The starting design is an 88-residue minibinder that lays its second helix across an aldehyde-activating protein from Alteromonadaceae, with its first and third helices adding contacts on either side.

Target sequence: MSKSGSCLCGEVEVHASQVEEGVGACHCSMCRKWSGGPFYAAHCGTSVTFKGEDAITRFASSAWGERGFCHRCGTHLFFQHVESGAYFIPAGIFNDNSLKLESEIFTDEKGSYYALDADSIKMTGAEFIASMEKGE

Starting design: GRPPPSTPEDRVADRARKRARVRRAVRRLRELRVLLRAAKAAGSEEARREIIRIRNEVYELAQVYKYEGASSKEARELLLELLDLLQQ

Predicted starting complex, target first:
Amino acid sequence: MSKSGSCLCGEVEVHASQVEEGVGACHCSMCRKWSGGPFYAAHCGTSVTFKGEDAITRFASSAWGERGFCHRCGTHLFFQHVESGAYFIPAGIFNDNSLKLESEIFTDEKGSYYALDADSIKMTGAEFIASMEKGE
Amino acid sequence: GRPPPSTPEDRVADRARKRARVRRAVRRLRELRVLLRAAKAAGSEEARREIIRIRNEVYELAQVYKYEGASSKEARELLLELLDLLQQ
Repeated sequence: MSKSGSCLCGEVEVHASQVEEGVGACHCSMCRKWSGGPFYAAHCGTSVTFKGEDAITRFASSAWGERGFCHRCGTHLFFQHVESGAYFIPAGIFNDNSLKLESEIFTDEKGSYYALDADSIKMTGAEFIASMEKGE
Repeated sequence: GRPPPSTPEDRVADRARKRARVRRAVRRLRELRVLLRAAKAAGSEEARREIIRIRNEVYELAQVYKYEGASSKEARELLLELLDLLQQ
């Protein structure tokens, strides 16, 4: 599924040619600081291009990930895996109600001030880690 | 990003990259465990900021390796141990 969207001020346009329909919400404290609530991530792989890329500020949030936002309006545009280049884009950038909340992770770290009323797969941080397959 | 492997030779190369990634992850996780224990013992303002950086790295490493399928039993155990230490 191809989708497009923009930052709040319109200077950055985001174009993704292969967007997964299932949205994952991350409730960890890092994602809550970055998003102001859970990070609702649409997985877009590497098939993402931008117009107005000069307006994007990138923050190396760890050795494993980079987060981008519009320097003019502050709109958070992506989390990108450093090694693979895979993009996770806030679902609200696309503003497309065909996206469906499919999973939630770090539910033991969710803020007490909100709740999601969705039939989603829910995992604590420990359950999320335990669900990993061996990478042998 | 890398395309999915499509030939026998590509599959061998892909497995080798995944094994190398796992070895790097385990080495880094062992290092983070040492750093986190030292920071918790120190109790300084700089140590508090270091704990934040370690926490961020643990979250992102877990998500990268879960999503990209490059994990091992040792990496999972280290991640669980680090999460437990971060909650104390």

On the binder's second helix, Y59 rests against target C28, M30, F106 and E109, E60 forms a salt bridge with target R67, and E57, L61, V64 and Y65 gather around target W64. The first helix pairs R21 and R24 with target E83, while the third lays L79, L80 and L83 against target I129 and its neighbours. All structures and outcomes here are computed predictions, untested in the laboratory. Each trial is compared with the reference, the best design so far, which is initially the starting design.

What happens when the binder's second helix takes the substitution V64Q?

It is predicted to impair binding. Valine lies against target W64 and H81, whereas glutamine keeps only W64, and binder E68 loses its hydrogen bond to H81. A flexible, polar side chain may be a poor match for these two rings.

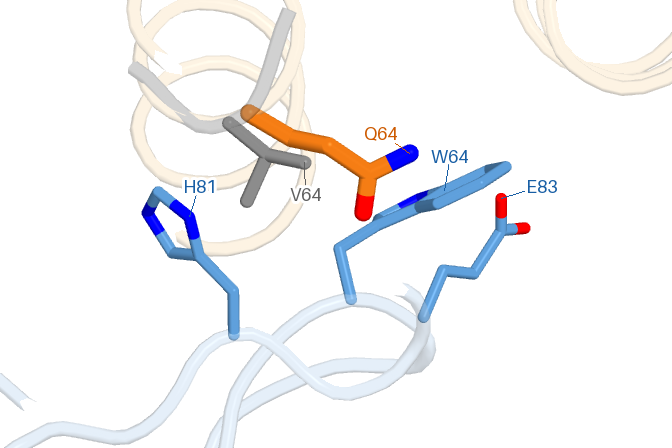
V64Q beside target W64, H81 and E83, with the old side chain in gray, the new one in orange and target residues in blue. Throughout, dashed lines are the polar contacts of just the one model drawn; only those that persist from model to model count as bonds in the text.

How does E68Q, which removes a charge near the end of that helix, fare?

The variant is expected to be a weaker binder. Glutamate hydrogen-bonds to target H81 and S84 and leans on H81. Glutamine, though similar in size, gives up these contacts and only grazes target E83 and S84.

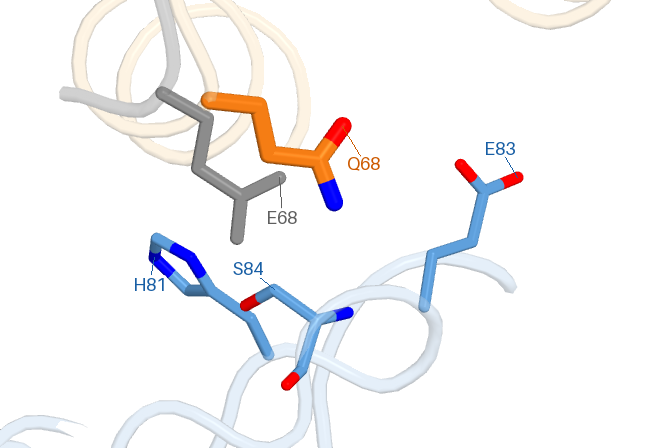
E68Q with target H81, E83 and S84.

What follows from shortening a binder acid with E60D?

This is expected to reduce affinity. Aspartate keeps the hydrogen bonds to target S61 and S62 but loses the salt bridge to target R67 and the contact with target M30. The charge is unchanged, so reach is the likely problem.

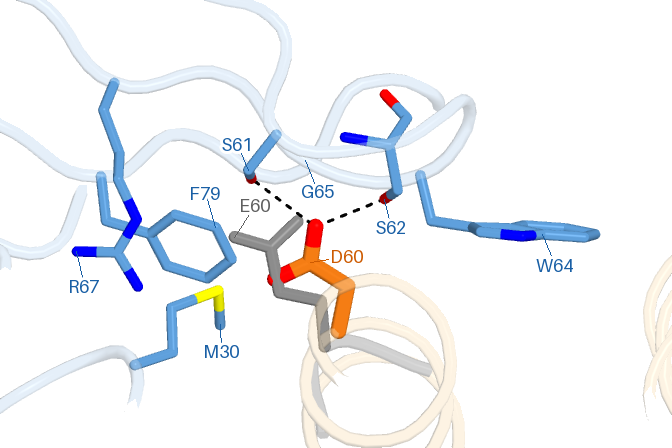
E60D among target M30, S61, S62, R67 and F79.

How does the binder respond to the nonpolar substitution E68L?

It is predicted to be harmless, with no gain, so the reference stays. Leucine merely brushes target H81, and its side chain cannot hydrogen-bond. The loss of glutamate's bonds therefore cannot by itself explain the E68Q result.

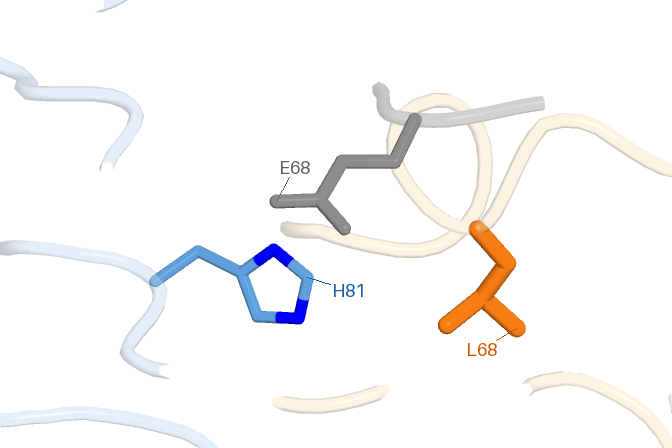
E68L near target H81, with the old binder laid onto the new pose.

What does E60H, which puts a ring in the middle of the second helix, do?

It is predicted to diminish binding sharply. Histidine preserves the packing and the hydrogen bonds to target S61 and S62, but not the salt bridge to target R67. Aspartate lost that bridge at less cost, so the missing charge or the ring's bulk probably adds to the damage.

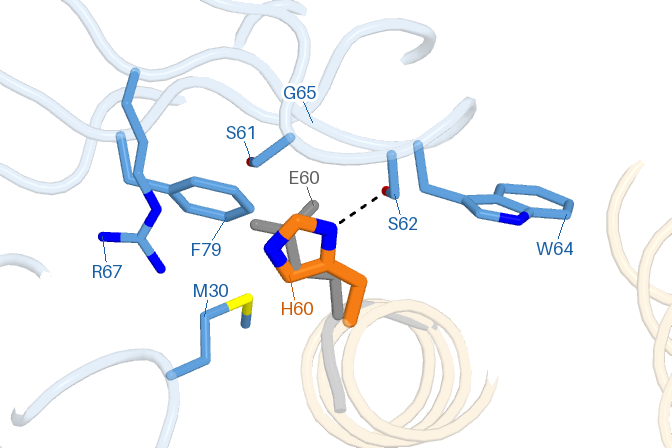
E60H with target M30, S61, S62, R67 and F79.

What about a purely hydrophobic ring there, E60F?

This variant is expected to be a far weaker binder. No reliable placement on the target emerges, so its contacts cannot be described. Chemically, phenylalanine can replace neither glutamate's hydrogen bonds nor its salt bridge.

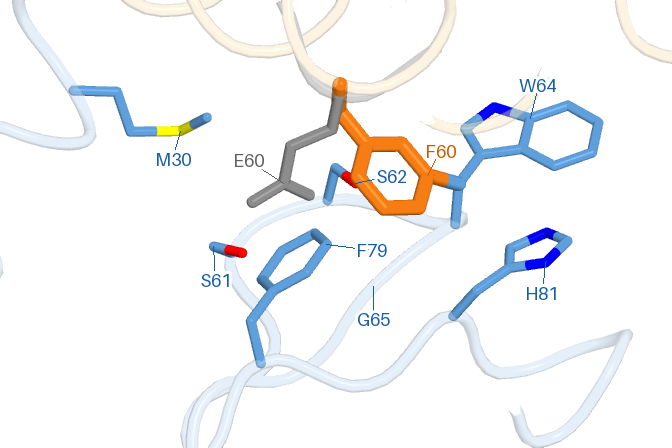
E60F with target M30, S61, S62 and F79.

What is the effect of R24K on the binder's first helix?

Predicted binding is essentially unchanged, and the substitution is not kept. Lysine maintains the salt bridge to target E83 and adds contact with target W64, while binder R21 stops packing against E83.

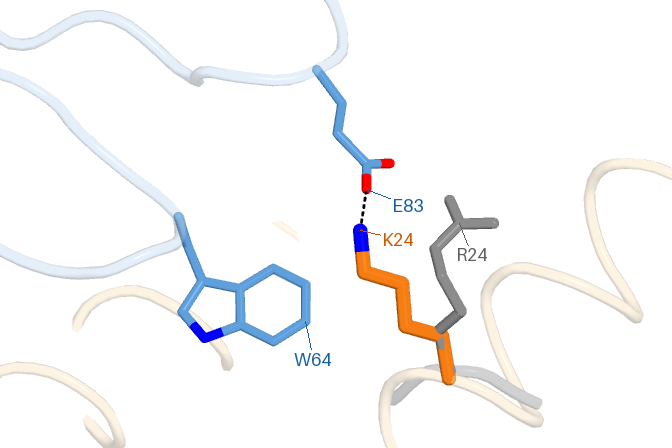
R24K beside target W64 and E83.

How does K66Y on the second helix turn out?

It is predicted to improve binding, and the variant becomes the reference. Both side chains lie against target F128 and M132, but an aromatic ring plausibly suits this nonpolar patch better than a charged lysine. Binder S71 and the backbone of binder S72 also gain hydrogen bonds to target E136.

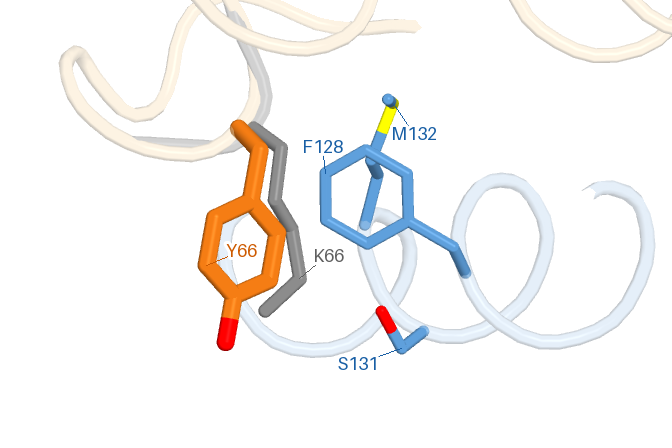
K66Y beside target F128, S131 and M132.

With Y66 now in the binder, what does E60F do?

Again it is predicted to be very harmful. This time phenylalanine is placed against target S62, G65 and F79, without the hydrogen bonds to the serines or the salt bridge to target R67. Nonpolar contact seems a poor replacement for them.

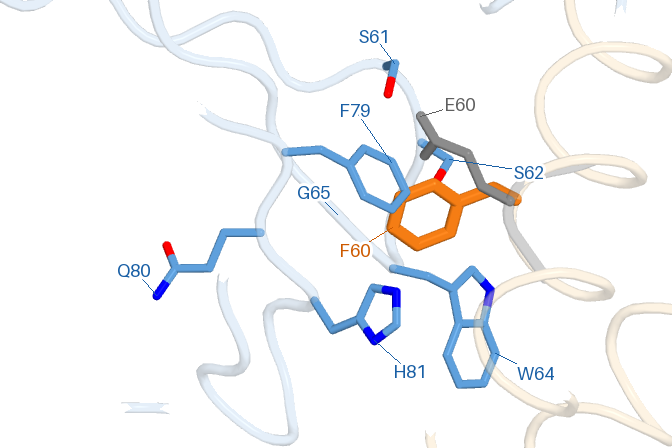
E60F among target S61, S62, G65 and F79.

What comes of trading a binder ring for a small amide in Y67N?

The trade is expected to reduce affinity. Asparagine still meets target H81 and F88, though it presumably covers them less fully than tyrosine. Binder S71 and S72 also lose their hold on target E136.

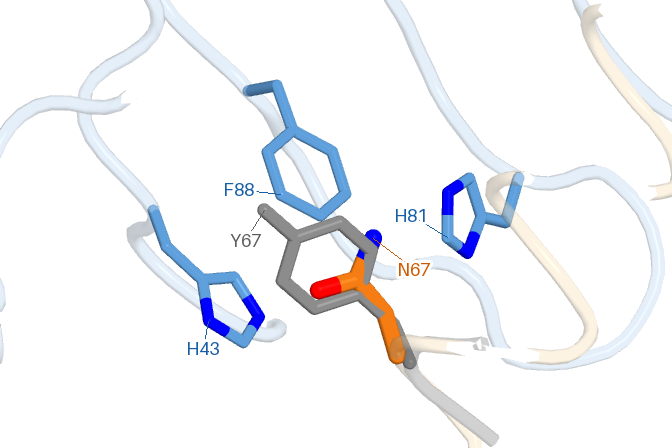
Y67N with target H43, H81 and F88.

How does the binder take the small, polar substitution E60T?

It is predicted to impair binding, though less severely than the rings tried there. Threonine touches target W64 and F79 but makes none of glutamate's polar interactions. Its smaller size may make it easier to accommodate than a ring.

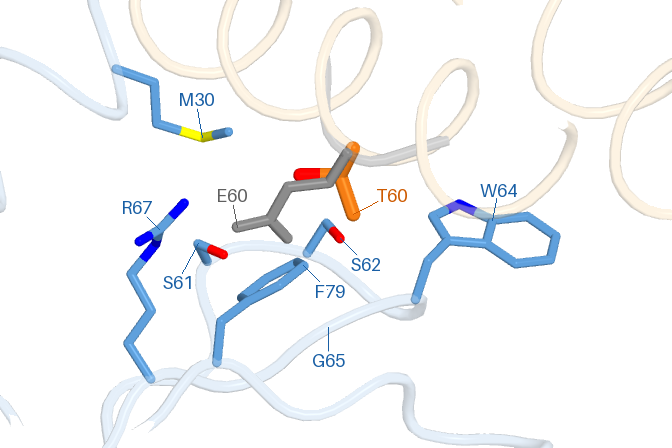
E60T among target S61, S62, W64, R67 and F79.

What happens when V64Y enlarges a side chain on the second helix?

Affinity is expected to stay about level, and valine remains. Tyrosine only skims target H81 and E83, where valine sat against H81, and binder E68 loses its bond to H81. V64Q had similar losses, so these contacts do not explain the different outcomes.

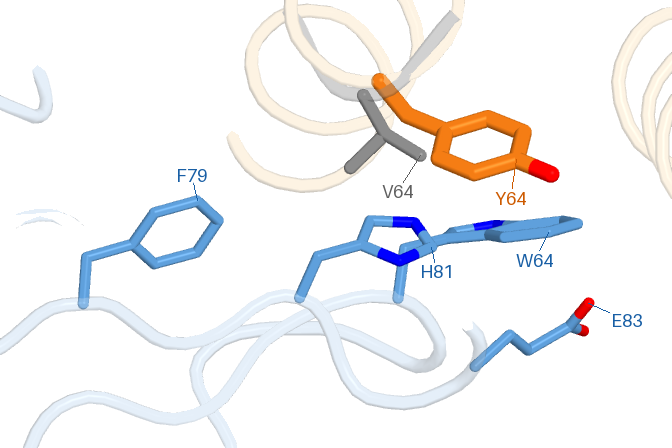
V64Y near target W64, F79, H81 and E83.

How does E60Y, a ring bearing a hydroxyl, compare with the reference?

It is predicted to diminish binding greatly. Tyrosine keeps glutamate's packing partners and a hydrogen bond to target S61, but loses the bond to target S62 and the salt bridge to target R67. As with histidine, filling the site is apparently not enough.

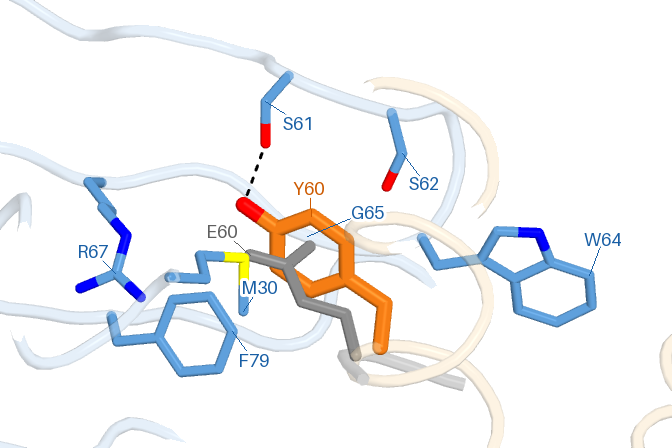
E60Y with target M30, S61, S62, G65, R67 and F79.

What does Q63Y on the second helix change?

It is predicted to be neutral and is not carried forward. Glutamine contacts target I105 and F128, while tyrosine contacts target F79, F88 and I105. Binder Y67 and E68 each lose an interaction with target H81, which may offset the new aromatic packing.

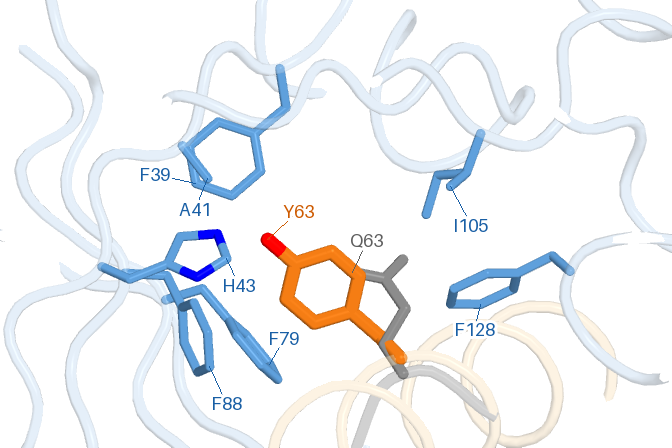
Q63Y among target F79, F88, I105 and F128.

What results from R21L, which removes a charge from the first helix?

This is predicted to boost binding, and it joins K66Y in the reference. Arginine's salt bridge to target E83 gives way to leucine resting on target W64, suggesting that covering the tryptophan is worth more than that charge pair. Shifts elsewhere may contribute: binder Y65 gains target M132 and binder Y67 gains target A86, although binder E68 loses its hydrogen bonds.

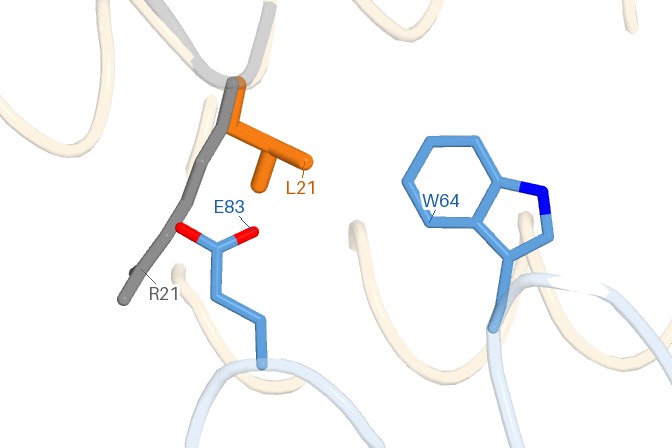
R21L beside target W64 and E83.

How does the charge reversal E57K on the second helix fare?

The variant is expected to be a much weaker binder. Glutamate nestles against target S62 and W64 and hydrogen-bonds to W64, whereas lysine hardly reaches S62. Lysine's side chain cannot accept a hydrogen bond, which probably accounts for part of the loss.

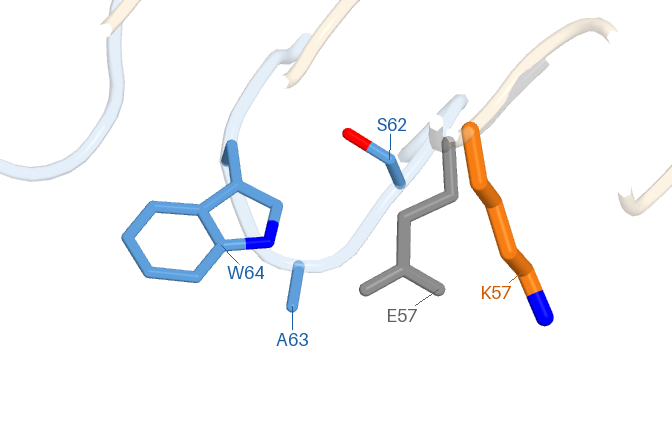
E57K with target S62, A63 and W64.

What does an aromatic residue do on the first helix in R24Y?

It is predicted to leave binding much as it was, so arginine stays. The salt bridge to target E83 is exchanged for contact with target W64, and the two appear to be of similar value at this position.

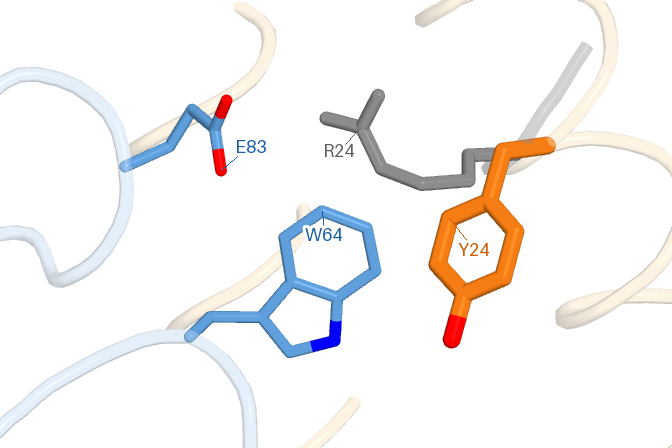
R24Y beside target W64 and E83.

What happens when Y65M puts a flexible chain on the second helix?

It is expected to enhance affinity and is carried forward. Methionine lies against target M132 just as tyrosine did, but may adapt to it more closely. In the adjoining binder loop, S71 regains contact with M132, and S71 and S72 form hydrogen bonds to target E136.

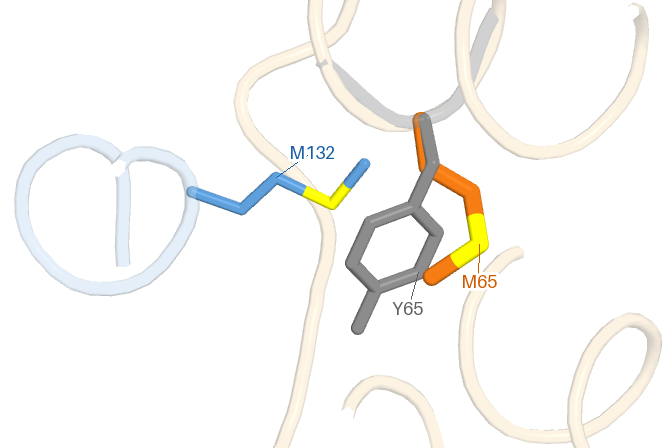
Y65M next to target M132.

The best design overall combines R21L, Y65M and K66Y. It is expected to be a far stronger binder than the starting design, and its interface is modelled with confidence.

Final design: GRPPPSTPEDRVADRARKRALVRRAVRRLRELRVLLRAAKAAGSEEARREIIRIRNEVYELAQVMYYEGASSKEARELLLELLDLLQQ

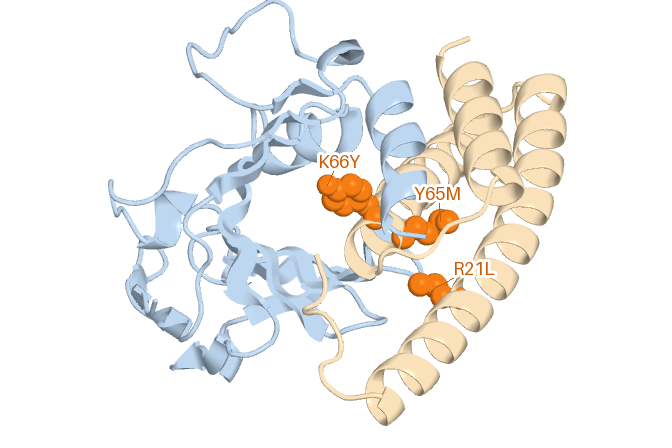
The whole final complex, with the target in pale blue, the binder in pale orange and the side chains changed by R21L, Y65M and K66Y as orange spheres.

The predictions favor a binder anchored by two glutamates on its second helix. Binder E60 has the length and charge to bond with target S61 and S62 while reaching target R67, and binder E57 hydrogen-bonds to target W64. Around them, the preference is for hydrophobic and aromatic side chains: leucine at binder position 21 against target W64, methionine at 65 and tyrosine at 66 on the target's F128 and M132 patch, and tyrosine at 67 against target H81 and F88. Binder Y59 and the leucines of the third helix also line the interface, but no trial tests them.

There is more latitude at binder position 24, which accepts lysine or tyrosine, at 63 and 64, which accept tyrosine, and at 68, which accepts leucine, all without predicted gain. The predictions argue against glutamine at 64 or 68, asparagine at 67 and shorter side chains at 60, and most strongly against a ring at 60 or lysine at 57.